Engineer: A lone tryptophan lies among arginines, serines and threonines at this site on ribose-5-phosphate isomerase from Candidatus Berkelbacteria.

The target sequence is MLYIAADHAGYNMKEFIRSKMAARGVAFEDFGTFSTEQDDYPAVANRVAKEVIKTGGKGILICGSGVGVSIAANRHKGVRAALLWGRAVARRSREEEDANIACLPARLITNEDAWEIVSTFLSTTFSHLDRYKRRVKQLDA

The starting binder, a 65-residue minibinder, is SPAEELAALEAEYARIDAEVDRLFEEKRRKASQNPEGDPELDARIDELIARLMRLLERMREVRAQ

Co-folded model of the target and the binder:
């Protein structure tokens, strides 16, 4: 299952990504924010993090720099949230870290950049090499 | 056998993923020349991404058996 949320700074980018996913039949749950009115990123990050852990799904979190949602999500044991600003880092985060939450910097990338990142994140496999499995186990400890 | 099925899925994934890489590079290269975009290129990328996502789900299922 895929979960998406943003603070106020990421609202428009979240709506763009949702539109792209809906048009392509990608199922998701949206935990807000639901307007451009100010909302605090830790609340939305915590909601997504809890559902990802509960279900084994994936998450997309968006704020101005991506830094805040990344920090907040990573407070949850078993979350591996990655700050993603391009396709290459999105691919690496999946292949090497088995990242389960993509964090996007709405003020630093375009909506089209965001869709390229999300598409890559959702379509990239974990490599399953022993060294990466070992590091993921250490991260989850 | 599950091992043979997984190997076949991984090979198909690799072929499609390489094509997606090429298409995204082409989209980036053309962006300065085509400010209005390239709907056929976008549709092709979307199709391949959907196939990759289905392959990932199938590989997860085979690994759980």
């Amino acid at each position: 299952m895929l979960y998406i949320a943003a603070d106020h700074a990421g609202y428009n980018m979240k709506e763009f990504i949702r539109s792209k996913m809906a048009a392509r039949g990608v199922a998701f749950e949206d935990f807000g924010t639901f307007s451009t009115e100010q909302d605090d990123y830790p609340a939305v990050a915590n909601r997504v993090a809890k559902e990802v852990i509960k279900t084994g799904g994936k998450g997309i979190l968006i704020c101005g720099s991506g830094v805040g949602v990344s920090i907040a999500a990573n407070r949850h044991k078993g979350v591996r949230a990655a700050l993603l600003w391009g396709r290459a880092v999105a691919r690496r985060s999946r292949e090497e870290e088995d990242a389960n939450i993509a964090c996007l910097p709405a003020r630093l990338i375009t909506n089209e950049d965001a869709w390229e990142i999300v598409s890559t994140f959702l379509s990239t496999t974990f490599s399953h090499l022993d060294r990466y499995k070992r590091r993921v186990k250490q991260l989850d400890a | 056998s599950p091992a043979e099925e997984l190997a076949a899925l991984e090979a198909e994934y690799a072929r499609i993923d390489a094509e997606v890489d090429r298409l995204f590079e082409e989209k980036r290269r053309k962006a300065s020349q085509n400010p209005e975009g390239d709907p056929e290129l976008d549709a092709r990328i979307d199709e391949l991404i959907a196939r990759l996502m289905r392959l990932l789900e199938r590989m997860r299922e085979v690994r759980a058996q």

What kind of evidence do we have?

Analyst: All structures and binding outcomes here are computational predictions, with nothing measured. Each step changes the parent, meaning the best design so far.

Engineer: What happens with Phe24Lys in the binder's first helix and Leu56His in its second?

Analyst: Predicted affinity falls sharply. The parent's Phe24 rests against target Arg87 and Glu116, and Leu56 against Ser123, Thr124 and Thr125. The variant has no reliable placement, and losing either hydrophobic side chain could be responsible.

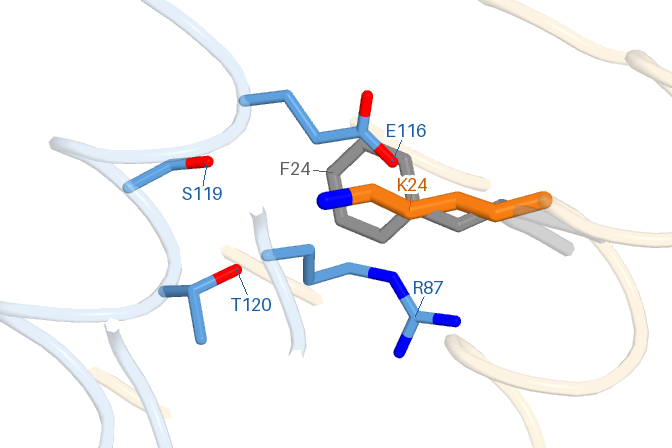
Phe24Lys near target Arg87 and Glu116, with the old side chain gray, the new one orange and target residues blue. Here and below, any dashes link polar atoms that lie close in one sampled model; the description keeps to bonds found in a majority of the models.

Engineer: And Phe24Ile with Ile49Asp, in the second helix?

Analyst: Predicted affinity is far lower, with no dependable binding geometry. Ile49 lies against target Ser119 and Ser123. A short, charged aspartate may suit that spot poorly, but the aromatic ring goes too.

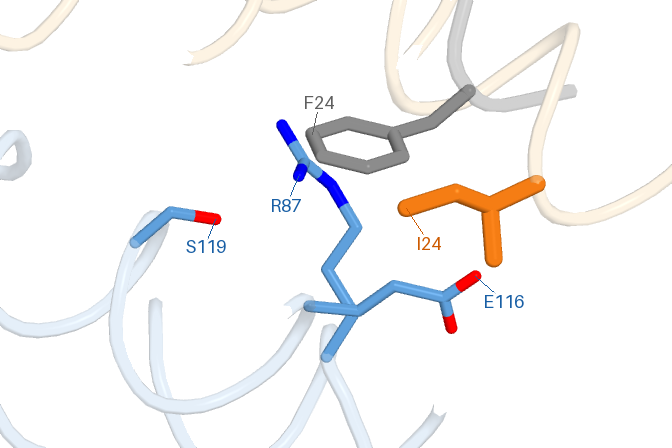
Phe24Ile near target Arg87, Glu116 and Ser119.

Engineer: What about Arg63Phe, near the binder's end?

Analyst: It brings a large fall in predicted affinity. Arg63 leans on His128 in a target loop. A rigid ring may not substitute for that long, polar side chain, though the variant's position is too uncertain to tell.

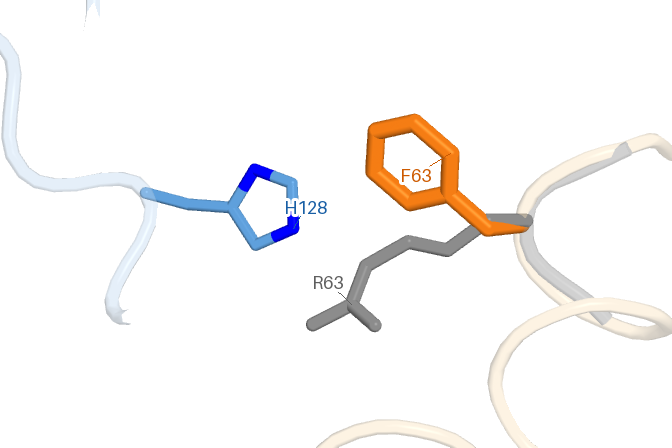
Arg63Phe beside target His128.

Engineer: Asp17Leu and Phe24Gln, both in the first helix?

Analyst: Predicted affinity is lower. Leu17 still touches target Arg91 but cannot form aspartate's salt bridge, while Gln24 keeps phenylalanine's neighbours. Binder Arg28 also loses its salt bridge to Glu116, and Arg63 leaves His128. The lost charge pairs plausibly contribute.

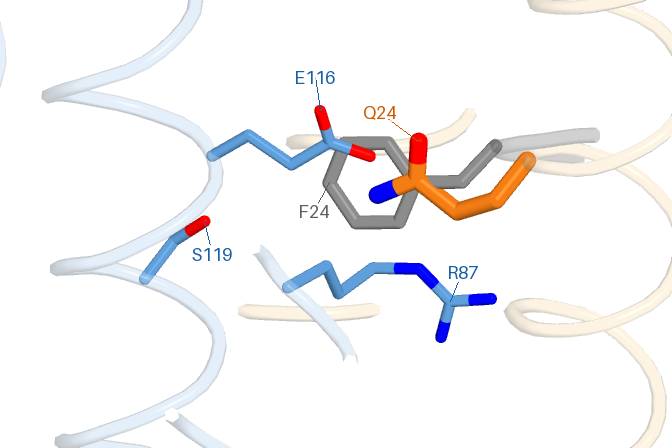
Phe24Gln near target Arg87, Glu116 and Ser119.

Engineer: How does Arg28Asp fare, further along that helix?

Analyst: Predicted affinity falls steeply, and the docking becomes uncertain. The change replaces target Glu116's salt-bridge partner with a like charge, which probably repels it.

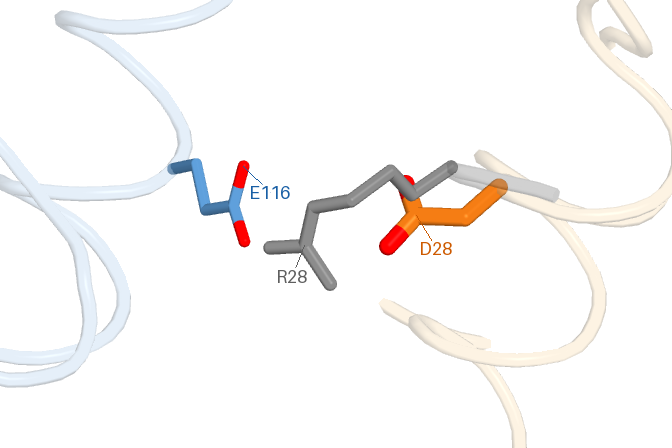
Arg28Asp beside target Glu116, overlaid on the parent's pose.

Engineer: What does Ile49Glu do?

Analyst: Predicted affinity rises, making this the new parent. Glutamate keeps isoleucine's contact with target Ser119 and adds a hydrogen bond to it, a likely source of the gain. Elsewhere, binder Lys27 gains a salt bridge to Glu116, though Asp17 nears the like-charged target Glu95, and Tyr13 and Met53 lose some packing.

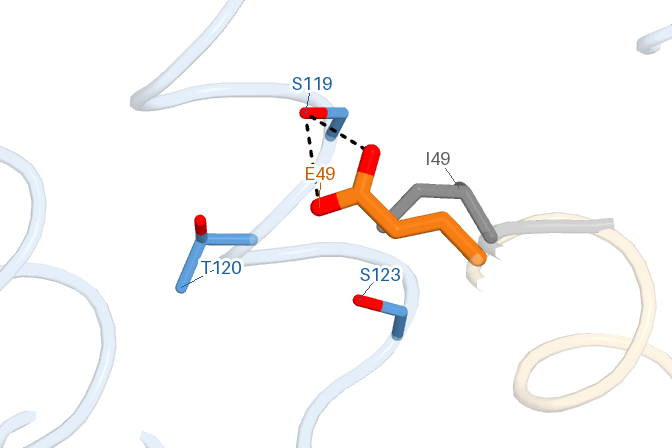
Ile49Glu near target Ser119, Thr120 and Ser123.

Engineer: Suppose the first helix takes Asp21Trp and Phe24Arg.

Analyst: Then predicted affinity is much lower, with no trustworthy complex. Asp21 pairs with both Arg87 and Arg91 on the target. Tryptophan gives up those bridges and adds bulk, but this step cannot separate it from the new arginine.

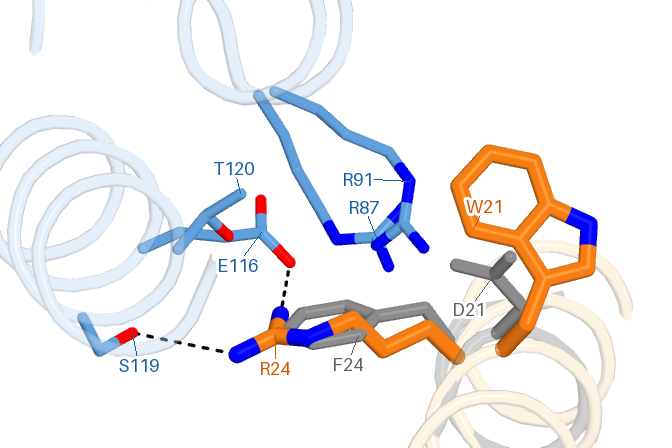
Phe24Arg and Asp21Trp near target Arg87, Arg91 and Glu116.

Engineer: And Asp21Trp with Arg63Lys?

Analyst: Again predicted affinity falls a long way, and the placement is unresolved. The shared tryptophan is suspect, although lysine may also fail to reproduce arginine's contact with target His128.

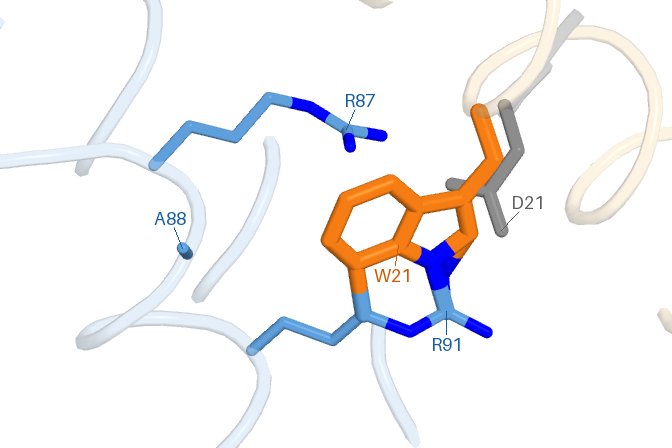
Asp21Trp near target Arg87, Ala88 and Arg91.

Engineer: What of Tyr13Phe in the first helix and Asp46Glu in the second?

Analyst: Despite their similar chemistry, predicted affinity falls heavily. Tyr13 hydrogen-bonds to the target backbone at Ser123 and Thr125, and phenylalanine lacks its hydroxyl. Asp46 salt-bridges target Arg24 and hydrogen-bonds to Trp115, an arrangement a longer side chain might disturb. With no credible model of the complex, neither is singled out.

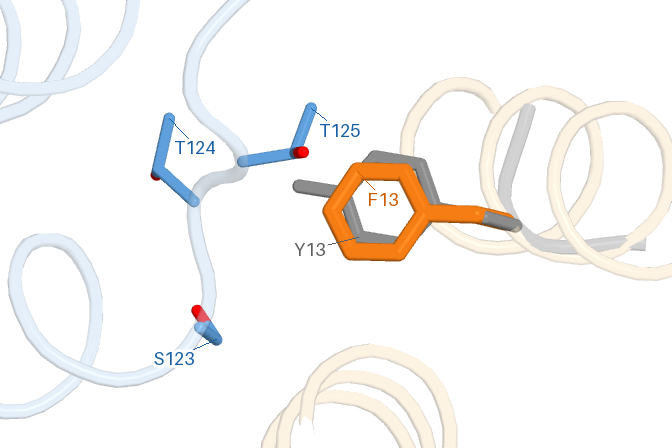
Tyr13Phe near target Ser123, Thr124 and Thr125, overlaid on the parent's pose.

Engineer: Phe24Arg together with Asp46Trp?

Analyst: Predicted affinity is higher, and both carry forward. Binder Arg24 salt-bridges Glu116, which Lys27 releases, and hydrogen-bonds to Ser119, though it sits near the positive Arg87. Trp46 trades aspartate's polar bonds for packing against the target's Arg24, Val26 and Trp115, a surface that plausibly suits a broad ring. Either change could supply the gain.

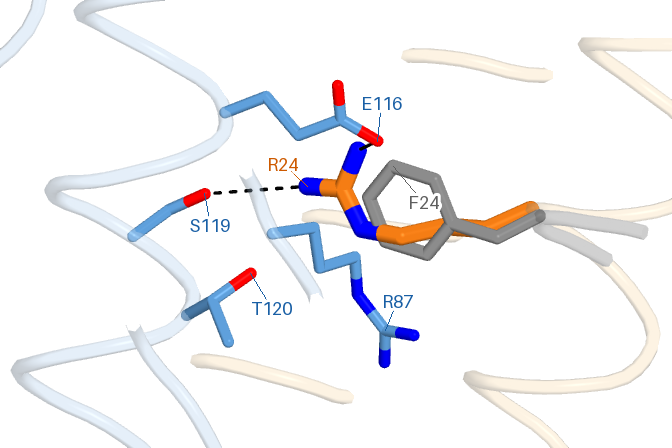
Phe24Arg near target Arg87, Glu116 and Ser119.

Engineer: What about Asp21Gln alone?

Analyst: Predicted affinity is far lower, and the binder has no well-defined position. Neutral glutamine cannot keep the salt bridges to target Arg87 and Arg91, which this parent seems to need.

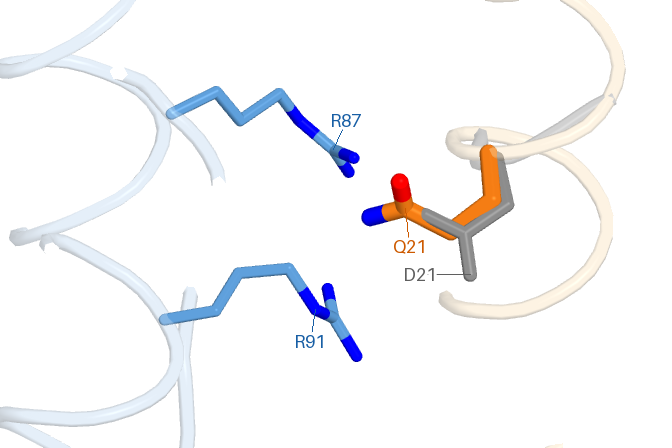
Asp21Gln near target Arg87 and Arg91, overlaid on the parent's pose.

Engineer: And Met53Lys, in the second helix?

Analyst: A steep fall in predicted affinity follows. Met53 nestles against target Leu122 and Ser123. Burying a charge there is probably costly, though no convincing arrangement emerges to show it.

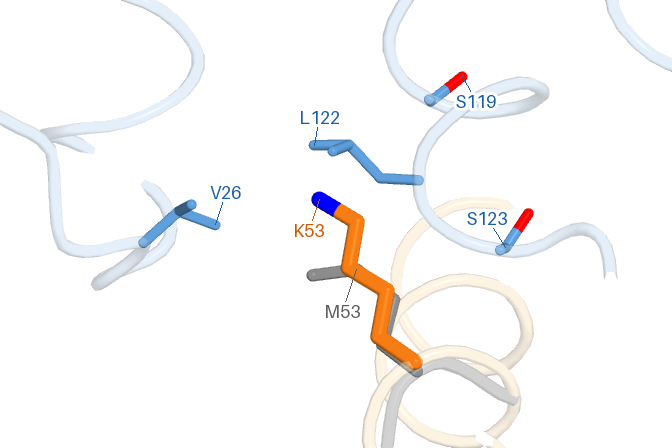
Met53Lys near target Val26, Leu122 and Ser123, overlaid on the parent's pose.

Engineer: How about Asp21Gln with Glu49Val?

Analyst: Predicted affinity rises, and the pair enters the parent. In place of the salt bridges, Gln21 hydrogen-bonds to target Arg87 and lies along Arg91. Val49 gives up the hydrogen bond to Ser119 and only grazes it and Ser123. Valine thus reverses the outcome of Asp21Gln alone, but the contacts do not explain why.

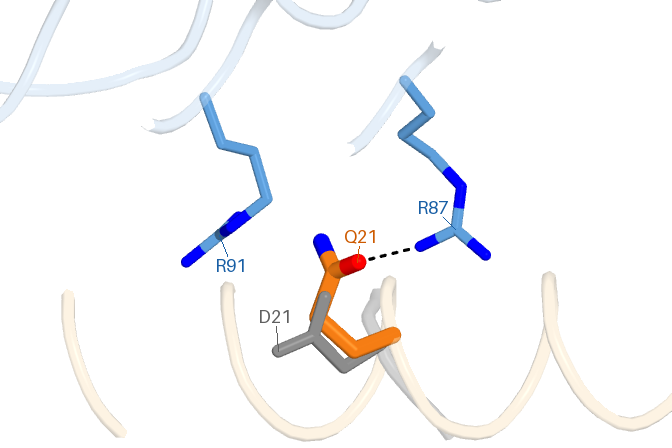
Asp21Gln near target Arg87 and Arg91.

Engineer: What if the binder reverts through Arg24Phe?

Analyst: Predicted affinity is about the same, so arginine stays. Phenylalanine sits against target Arg87 and Glu116, shedding arginine's polar bonds along with its repulsion, while Lys27 regains Glu116. This hints that Trp46 supplied the earlier gain, although the parent has since changed.

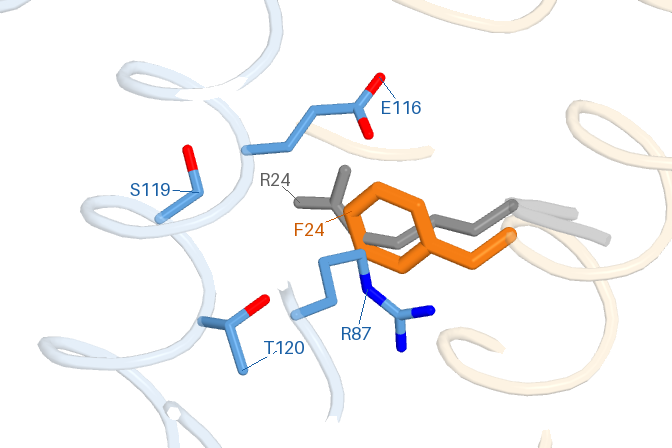
Arg24Phe near target Arg87, Glu116 and Ser119.

Engineer: Asp17Glu with Leu56Phe?

Analyst: Predicted affinity falls sharply, leaving the binding geometry in doubt. Both side chains grow, so glutamate might misalign the salt bridge to target Arg91, or phenylalanine might crowd leucine's place against Ser123, Thr124 and Thr125.

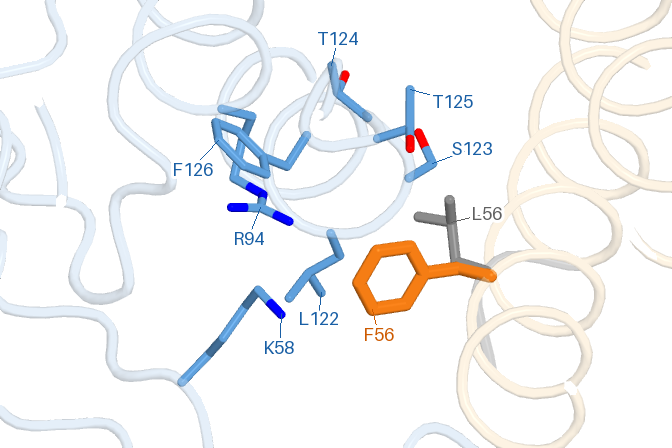
Leu56Phe near target Ser123, Thr124 and Thr125, overlaid on the parent's pose.

Engineer: And Ser32Pro in the first helix with Asp42Glu in the second?

Analyst: Predicted affinity is essentially unchanged, and the parent stands. Neither position has a lasting contact with the target, before or after.

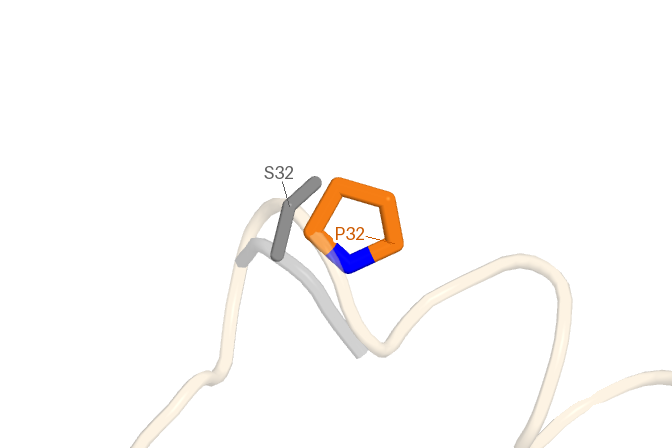
Ser32Pro, with no target residue close enough to draw.

Engineer: Which design comes out best?

Analyst: The one carrying Asp21Gln, Phe24Arg, Asp46Trp and Ile49Val. Its interface is confidently modelled, and its predicted affinity is far higher than at the start.

Its sequence is SPAEELAALEAEYARIDAEVQRLREEKRRKASQNPEGDPELDARIWELVARLMRLLERMREVRAQ

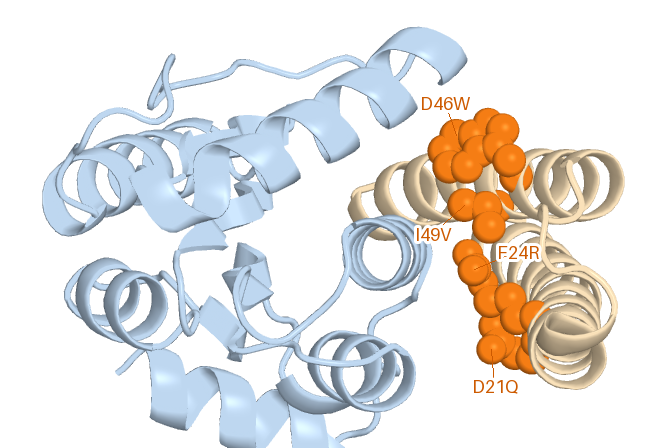
The final complex, with the target pale blue, the binder pale orange and side chains that differ from the start as orange spheres.

Engineer: So what does this target want from a binder?

Analyst: The predictions favor a polar first helix, with Tyr13 bonding to the target backbone, Asp17 pairing with Arg91, and arginine or phenylalanine at binder position 24 beside Arg87 and Glu116. In the second helix they favor Trp46 against Val26 and Trp115, hydrophobic Leu52, Met53 and Leu56 around Ser123, and Arg63 against His128. Several of these preferences rest on paired changes, and Leu52 is never varied.

Binder positions 21 and 49 are best chosen together: Gln21 is favored with Val49, but not with Glu49. The predictions discourage lysine at 53, phenylalanine at 63, aspartate at 28 facing Glu116 and, less certainly, tryptophan at 21.